User: The target is the hydrogenase maturation factor HypA from Lolliginicoccus.

Target sequence: MHELAITESIVDAVCEHAAGRRVRSVQVEIGALCAVVPDAMHFCFDLATAGTIADGAALDLDIITARARCKACDREFVLVDMILLCDCGSADVDVITGREMCIKSMKVG

Starting nanobody, numbered sequentially along the chain: DVQLQESGGGLVQAGGSLRLSCAASGSTSSISSMGWWRQAPGKEREFVARIFIGGLWLLADSVKGRFTISIDSAENTLALQMNRLKPEDTAVYYCFAESRREYWGQGTQVTVSS

In silico complex, binder last:
């Protein structure tokens, strides 16, 4: 399951960064292009934390809107359907946001 | 036995940009994360950024929106892109790698003048 693999990575990372301190909460930014289902993320996170120093920790998900910039016309636009195509007809676009996998904060103690 | 070599430090005016690099060599297959810490004169060493195997990253609050951390796995090179630099970013920046033990680089000086 896509969400299980991501949440296992989050738990491994927060436990490593916590260095033995109990993890109380984790705030994570996930880009919309990662295509996660929030309810599945919360379910998988609860499974992945069981028996670790993050057991019982709260997960706060921020889904980051995907945005791109067209290299042909220099317009910035929102990606709502994962199609990397500008209204001008160019597919030469740079993704600005929407691919994040970032631990924004964590509370320990 | 991981060796870390920083580069890219220097003098830059406030508002400017720098890109720090850290090349990892030796027994790199067991590295679980890499990152950057910094120490300004008379201050404690402070966390800047960390990136984990799998692509997750974490930034200190003071650099969010300005710094970007990345890793080129083909070249085992960690990068820190520093934009909109401020005088308070002046410090020695240390590359860090977590493996079976902690490994540290020698540090590279970043100086931001007003």
């Amino acid at each position: 399951m896509h969400e299980l693999a991501i949440t296992e990575s989050i738990v491994d990372a927060v436990c490593e960064h916590a260095a033995g301190r109990r993890v109380r909460s984790v705030q994570v930014e996930i880009g919309a292009l990662c295509a996660v289902v929030p309810d599945a993320m919360h379910f998988c996170f609860d499974l992945a934390t069981a028996g670790t120093i993050a057991d019982g920790a709260a997960l706060d998900l921020d889904i980051i809107t995907a945005r791109a910039r067209c290299k042909a016309c220099d317009r910035e636009f929102v990606l709502v359907d994962m199609i990397l195509l500008c209204d001008c007809g160019s597919a030469d676009v740079d993704v600005i946001t929407g691919r994040e996998m970032c631990i924004k904060s964590m509370k320990v103690g | 036995d991981v060796q870390l070599q920083e580069s890219g430090g220097g003098l830059v005016q406030a508002g400017g940009s720098l890109r720090l690099s850290c090349a990892a060599s030796g027994s790199t297959s067991s590295i679980s994360s890499m990152g950057w810490w910094r120490q300004a004169p008379g201050k404690e060493r402070e966390f800047v950024a960390r990136i984990f195997i799998g692509g997750l990253w974490l930034l200190a609050d003071s650099v969010k929106g300005r710094f970007t951390i990345s890793i080129d796995s083909a070249e085992n090179t960690l990068a820190l892109q520093m934009n909109r630099l401020k005088p308070e970013d002046t410090a020695v920046y240390y590359c860090f790698a977590e493996s079976r033990r902690e490994y540290w680089g020698q540090g590279t000086q970043v100086t931001v003048s007003s």

Advisor: Every structure and binding outcome here is a prediction, with no measured affinity behind it.

User: Would R50A with L59I be a step backward for this binder?

Advisor: Yes, predicted binding worsens sharply, and no reliable pose emerges. In the starting design, Arg50 in CDR2 forms a salt bridge with target Glu16 and a hydrogen bond with target His17, while Leu59 has no steady contact. Alanine can make neither bond, but the two swaps come together, so the cause is uncertain. The starting design remains the current lead.

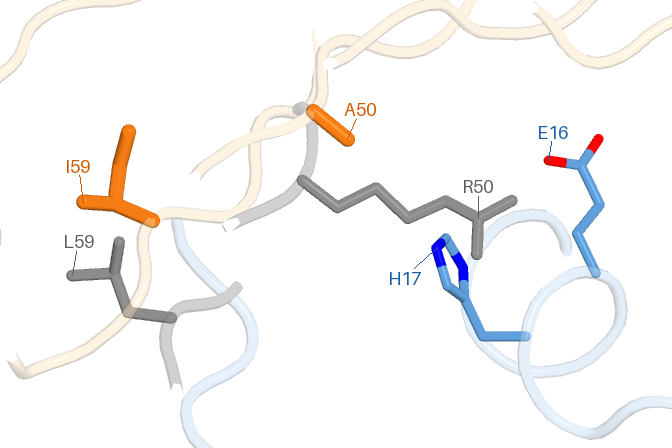
R50A and L59I are shown with target Glu16 and His17, with old side chains gray, new ones orange and target residues blue. These views use one predicted model apiece and draw its polar contacts as dashes; the description keeps to bonds found in a majority of the models.

User: Which way do G54T and W57T shift affinity?

Advisor: Upward, by a large predicted margin. Gly54 has no steady contact, whereas Thr54 nestles against Ala5, Ile6 and Ser9 on the target helix and hydrogen-bonds to Ser9. Thr57 gives up tryptophan's packing on target Glu100, Met101 and Cys102, but keeps the backbone-to-backbone bonds with Met101 and Ile103 and adds a bond to Met101's backbone.

The pose also shifts. Binder Arg50 gains a salt bridge with target Asp12, and Phe52 reaches target Ser9 and Asp12. Hydrogen bonds from binder Ser32 and Ser33 to Glu16, and from Arg50 to His17, disappear. Neither swap can be credited alone, and both enter the current lead.

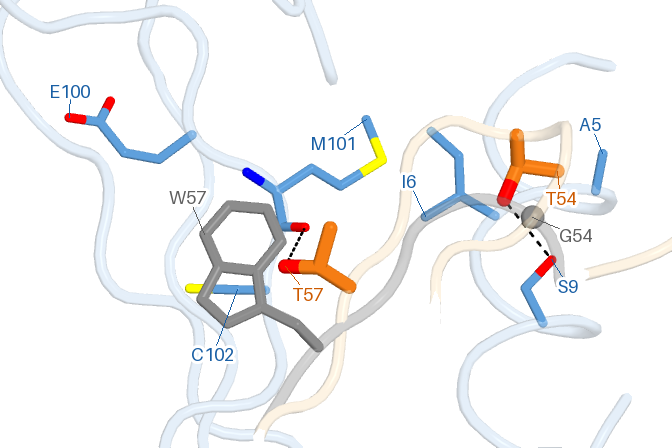
G54T and W57T are shown with target Ala5, Ile6, Ser9 and Glu100 to Cys102.

User: Would F52G hurt the binder's grip?

Advisor: Yes, it is predicted to weaken binding. Phe52 lies against target Ser9, Asp12 and Ala13, and glycine makes no lasting contact. Binder Arg50 also loses its bridge to Asp12, and Thr54 its packing on Ile6, suggesting that the ring helps seat the surrounding loop. Phe52 stays.

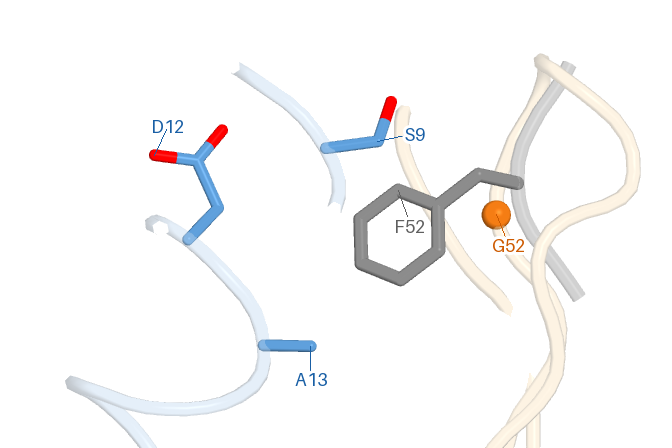
F52G is shown with target Ser9, Asp12 and Ala13.

User: Would T57V with E98K be a step backward?

Advisor: No, a predicted step forward. Val57 keeps the backbone pairing with the target strand, trading threonine's extra hydrogen bond for packing against Cys102. In CDR3, Glu98 has no steady contact, while Lys98 just brushes target Glu16. Valine suits a strand, and a positive charge may suit the acidic helix, but their contributions cannot be separated. Both join the current lead.

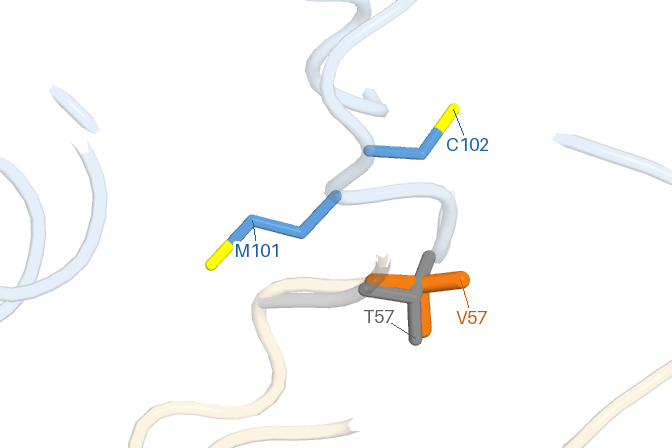
T57V is shown with target Met101 and Cys102.

User: In which direction does T54I move affinity?

Advisor: Steeply downward in the prediction, with no dependable pose. Thr54 fits against target Ala5, Ile6 and Ser9, bonding to Ser9. Isoleucine is larger and lacks the hydroxyl, so it may crowd the helix while forfeiting that bond. Thr54 is kept.

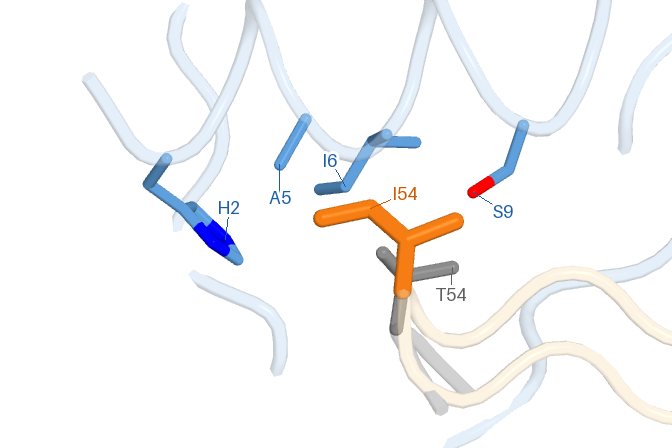
T54I, laid onto the earlier pose, is shown with target His2, Ala5, Ile6 and Ser9.

User: Would L56Y loosen the binder's hold?

Advisor: Yes, predicted binding is far weaker, and the model cannot place the binder with confidence. Leu56 sits between Ser9 and Ile10 of the target helix and Met101, Cys102 and Ile103 of its strand. Tyrosine is probably too bulky and polar for this largely hydrophobic groove. Leu56 stays.

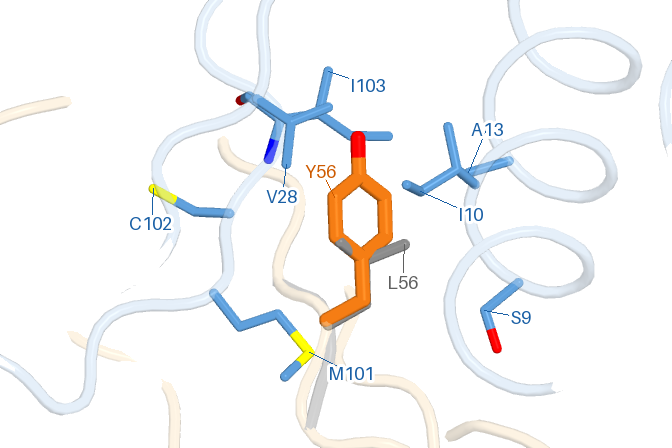
L56Y, laid onto the earlier pose, is shown with target Ser9, Ile10, Ala13, Val28 and Met101 to Ile103.

User: Would F52Y set the binder back?

Advisor: No, predicted binding improves. Tyr52 retains phenylalanine's packing on target Ser9, Asp12 and Ala13, and adds hydrogen bonds to Asp12 and the backbone of Ala13. A ring bearing a hydroxyl seems well matched to this partly polar patch. The swap enters the current lead.

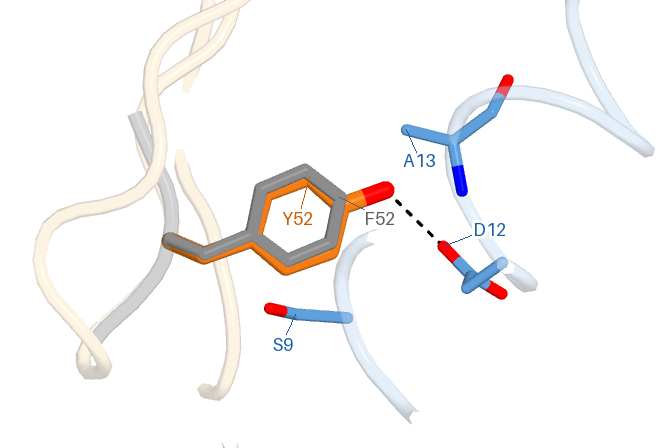
F52Y is shown with target Ser9, Asp12 and Ala13.

User: Which way does affinity go with G55D and L56I?

Advisor: Far downward, by prediction, and no trustworthy pose remains. Gly55 only grazes target Met101, while Leu56 fills the groove. Aspartate may constrain the loop, and isoleucine branches closer to the backbone than leucine, so it may fit poorly. Either could be responsible, and neither is kept.

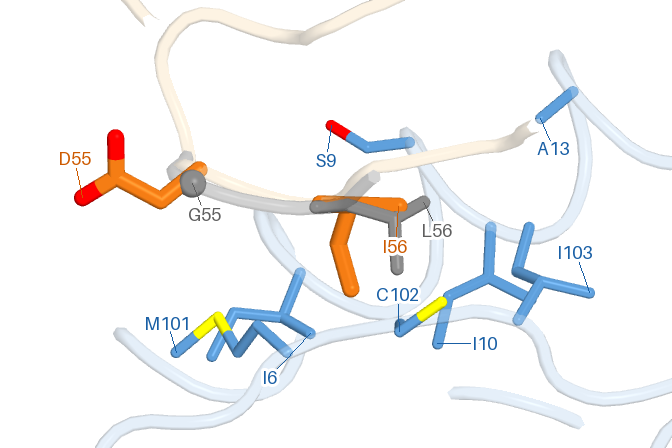
G55D and L56I are shown with target Ile6, Ser9, Ile10, Ala13 and Met101 to Ile103.

User: Would L56K with L58F hurt the grip?

Advisor: Yes, severely, according to the prediction, which finds no reliable pose. Lysine would bring a charge into Leu56's hydrophobic site. Leu58 rests against target His17 and Ile103, where phenylalanine might need more room, though this pair cannot show that. Both leucines stay.

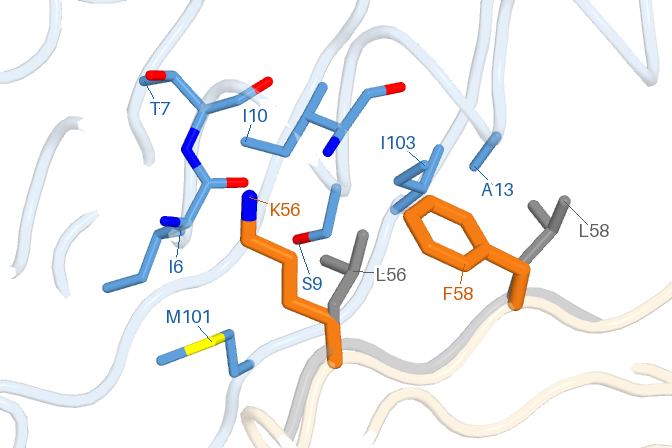
L56K and L58F, laid onto the earlier pose, are shown with target Ile6, Ser9, Ile10, Ala13, Met101 and Ile103.

User: Would T54D with L56V be a step backward?

Advisor: Yes, a large predicted one, with the binder in a different pose. Thr54's contacts with target Ala5, Ile6 and Ser9 give way to Asp54 grazing His2. Val56 leaves the groove and only skims target Cys34, Arg99 and Met101. Adding a charge and shortening the leucine may together remove what anchors the loop. The current lead stands.

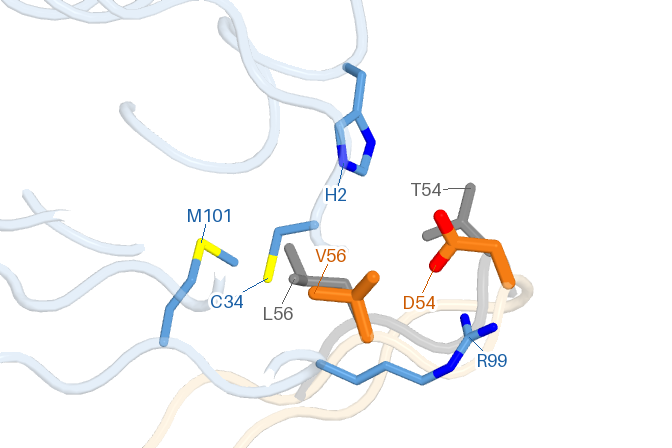
T54D and L56V are shown with target His2, Cys34, Arg99 and Met101, with the old binder laid onto the new pose.

User: How do L56F and L58H shift affinity?

Advisor: Predicted affinity drops sharply, leaving no dependable pose. Both leucines touch target Ile103, with Leu56 also reaching Ile10 and Leu58 reaching His17. Rigid rings may fit this surface poorly, and histidine adds polarity, but the blame cannot be divided. Neither swap is kept.

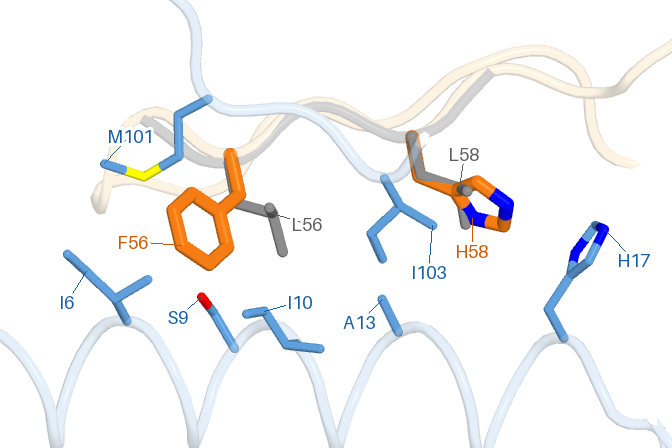
L56F and L58H, laid onto the earlier pose, are shown with target Ile6, Ser9, Ile10, His17, Met101 and Ile103.

User: Would V57E weaken the hold on the target?

Advisor: Yes, binding is expected to weaken. Glu57 preserves the backbone bonds to target Met101 and Ile103 but loses valine's packing on Cys102. Glutamate also favors strands less, so the side chain seems to matter even where the backbone does the bonding. Val57 stays.

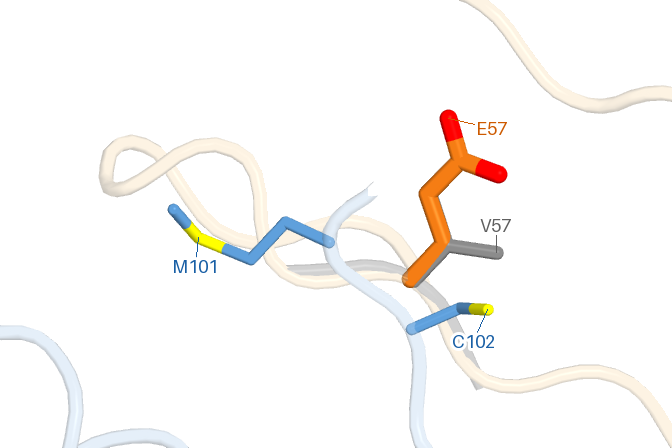
V57E is shown with target Met101 and Cys102.

User: Would Y52F with T54S be a setback?

Advisor: Yes, predicted binding becomes far worse. Phe52 keeps the ring's packing but loses the hydrogen bonds to target Asp12 and Ala13. Ser54 touches target Ala5 and Ile6 and bonds to Ser9, just as threonine does. Undoing F52Y alone should cost less than this, which suggests that threonine's methyl group matters, although the contacts do not show why. The current lead is unchanged.

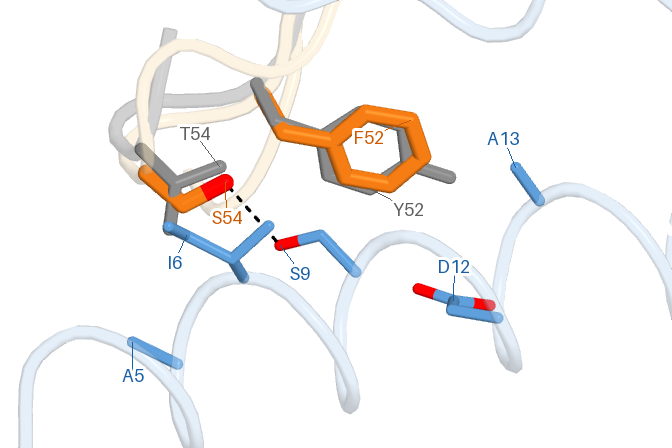
Y52F and T54S are shown with target Ala5, Ile6, Ser9, Asp12 and Ala13.

User: Which way do G55T and L56Q push affinity?

Advisor: Strongly downward in the model, with no credible pose. Threonine would restrict the backbone where Gly55 brushes target Met101, and glutamine would put a polar amide where Leu56 meets target Ile10 and Ile103. Either might disrupt the fit, and both are dropped.

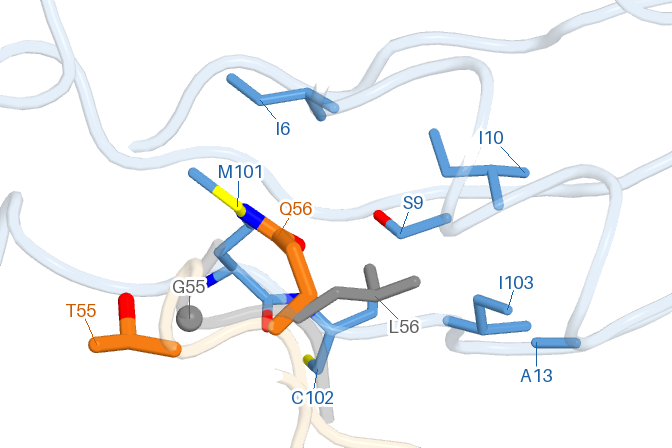
G55T and L56Q, laid onto the earlier pose, are shown with target Ile6, Ser9, Ile10, Ala13 and Met101 to Ile103.

User: Would G55L with L56S hurt the grip?

Advisor: Yes, the predicted loss is large, and the binder has no reliable placement. Serine is probably too small and polar to fill Leu56's groove. A leucine at 55, where glycine scarcely meets target Met101, evidently does not compensate. The current lead stands.

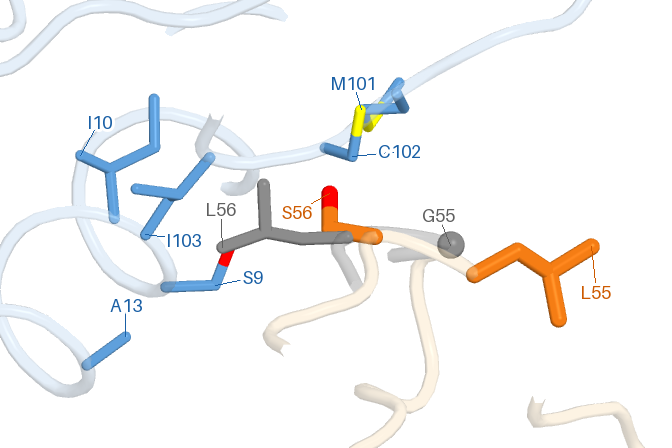
G55L and L56S, laid onto the earlier pose, are shown with target Ser9, Ile10, Ala13 and Met101 to Ile103.

User: Would R50L be a step backward?

Advisor: No, the prediction is more like standing still. Arg50's salt bridges with target Asp12 and Glu16 vanish, and Leu50 only brushes target His17. Those bridges may add little net benefit, perhaps because water competes for the charges. Losing a salt bridge is therefore a doubtful explanation for the R50A and L59I result. With no gain, Arg50 stays.

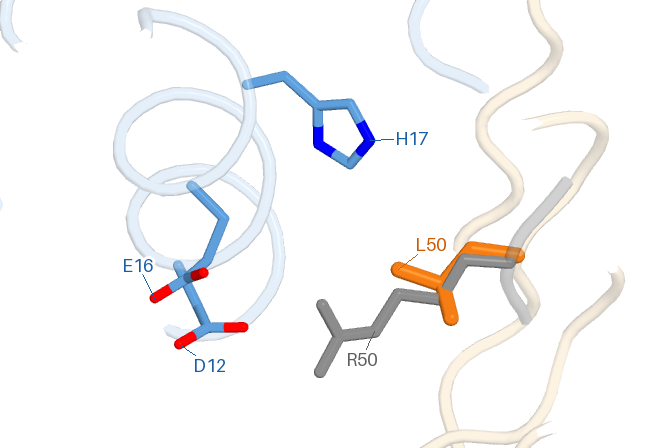
R50L is shown with target Asp12, Glu16 and His17.

User: Which way does L56K alone shift affinity?

Advisor: Far downward, as predicted, with no trustworthy pose. Leu56's snug fit against target Ile10, Met101 and Ile103 would give way to a charge that is probably costly to bury. This swap is enough to cause a loss like the one seen with L58F alongside it, so that pair says little about position 58. Leu56 stays.

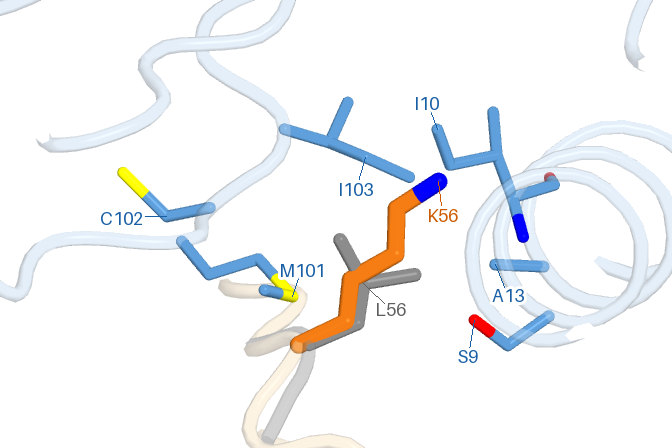
L56K, laid onto the earlier pose, is shown with target Ser9, Ile10, Ala13 and Met101 to Ile103.

User: Which design comes out best overall?

Advisor: The one carrying F52Y, G54T, W57V (by way of threonine) and E98K. It is predicted to bind far better than the starting nanobody, with a confidently modelled interface.

Final sequence: DVQLQESGGGLVQAGGSLRLSCAASGSTSSISSMGWWRQAPGKEREFVARIYITGLVLLADSVKGRFTISIDSAENTLALQMNRLKPEDTAVYYCFAKSRREYWGQGTQVTVSS

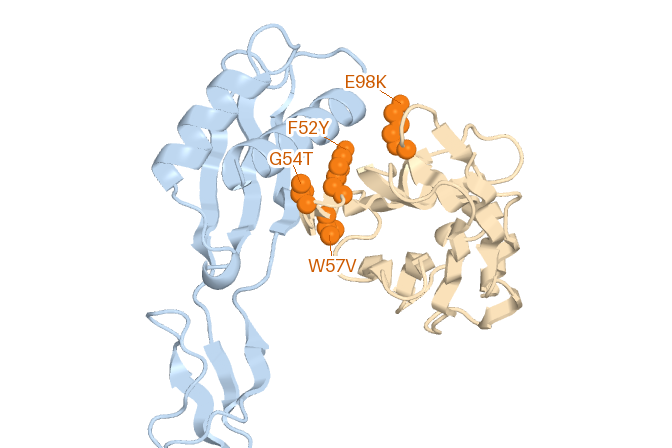
The final complex shows the target in pale blue, the binder in pale orange and side chains that differ from the start as orange spheres.

User: What does this target want from a binder?

Advisor: The predictions favor a CDR2 that spans the target's helix and strand. Against the helix, they prefer tyrosine at 52, packing and hydrogen-bonding around target Asp12 and Ala13, and threonine at 54, small enough to fit while bonding to target Ser9. Between helix and strand they want leucine at 56. Every design replacing it fares far worse, though only tyrosine and lysine are tested alone. At 57 they favor valine, pairing its backbone with target Met101 and Ile103 and packing on Cys102.

Around this core, binder Leu58 and Phe47 touch target His17, and Lys64 bonds to the backbone of target Lys104. Position 50 accepts arginine or leucine. Gly55, Leu58 and Lys98 are reasonable to keep, but none is tested in isolation.

The predictions argue against removing the ring at 52, putting a bulkier hydrophobic residue at 54, introducing charge or a large polar ring at 56, and placing glutamate at 57.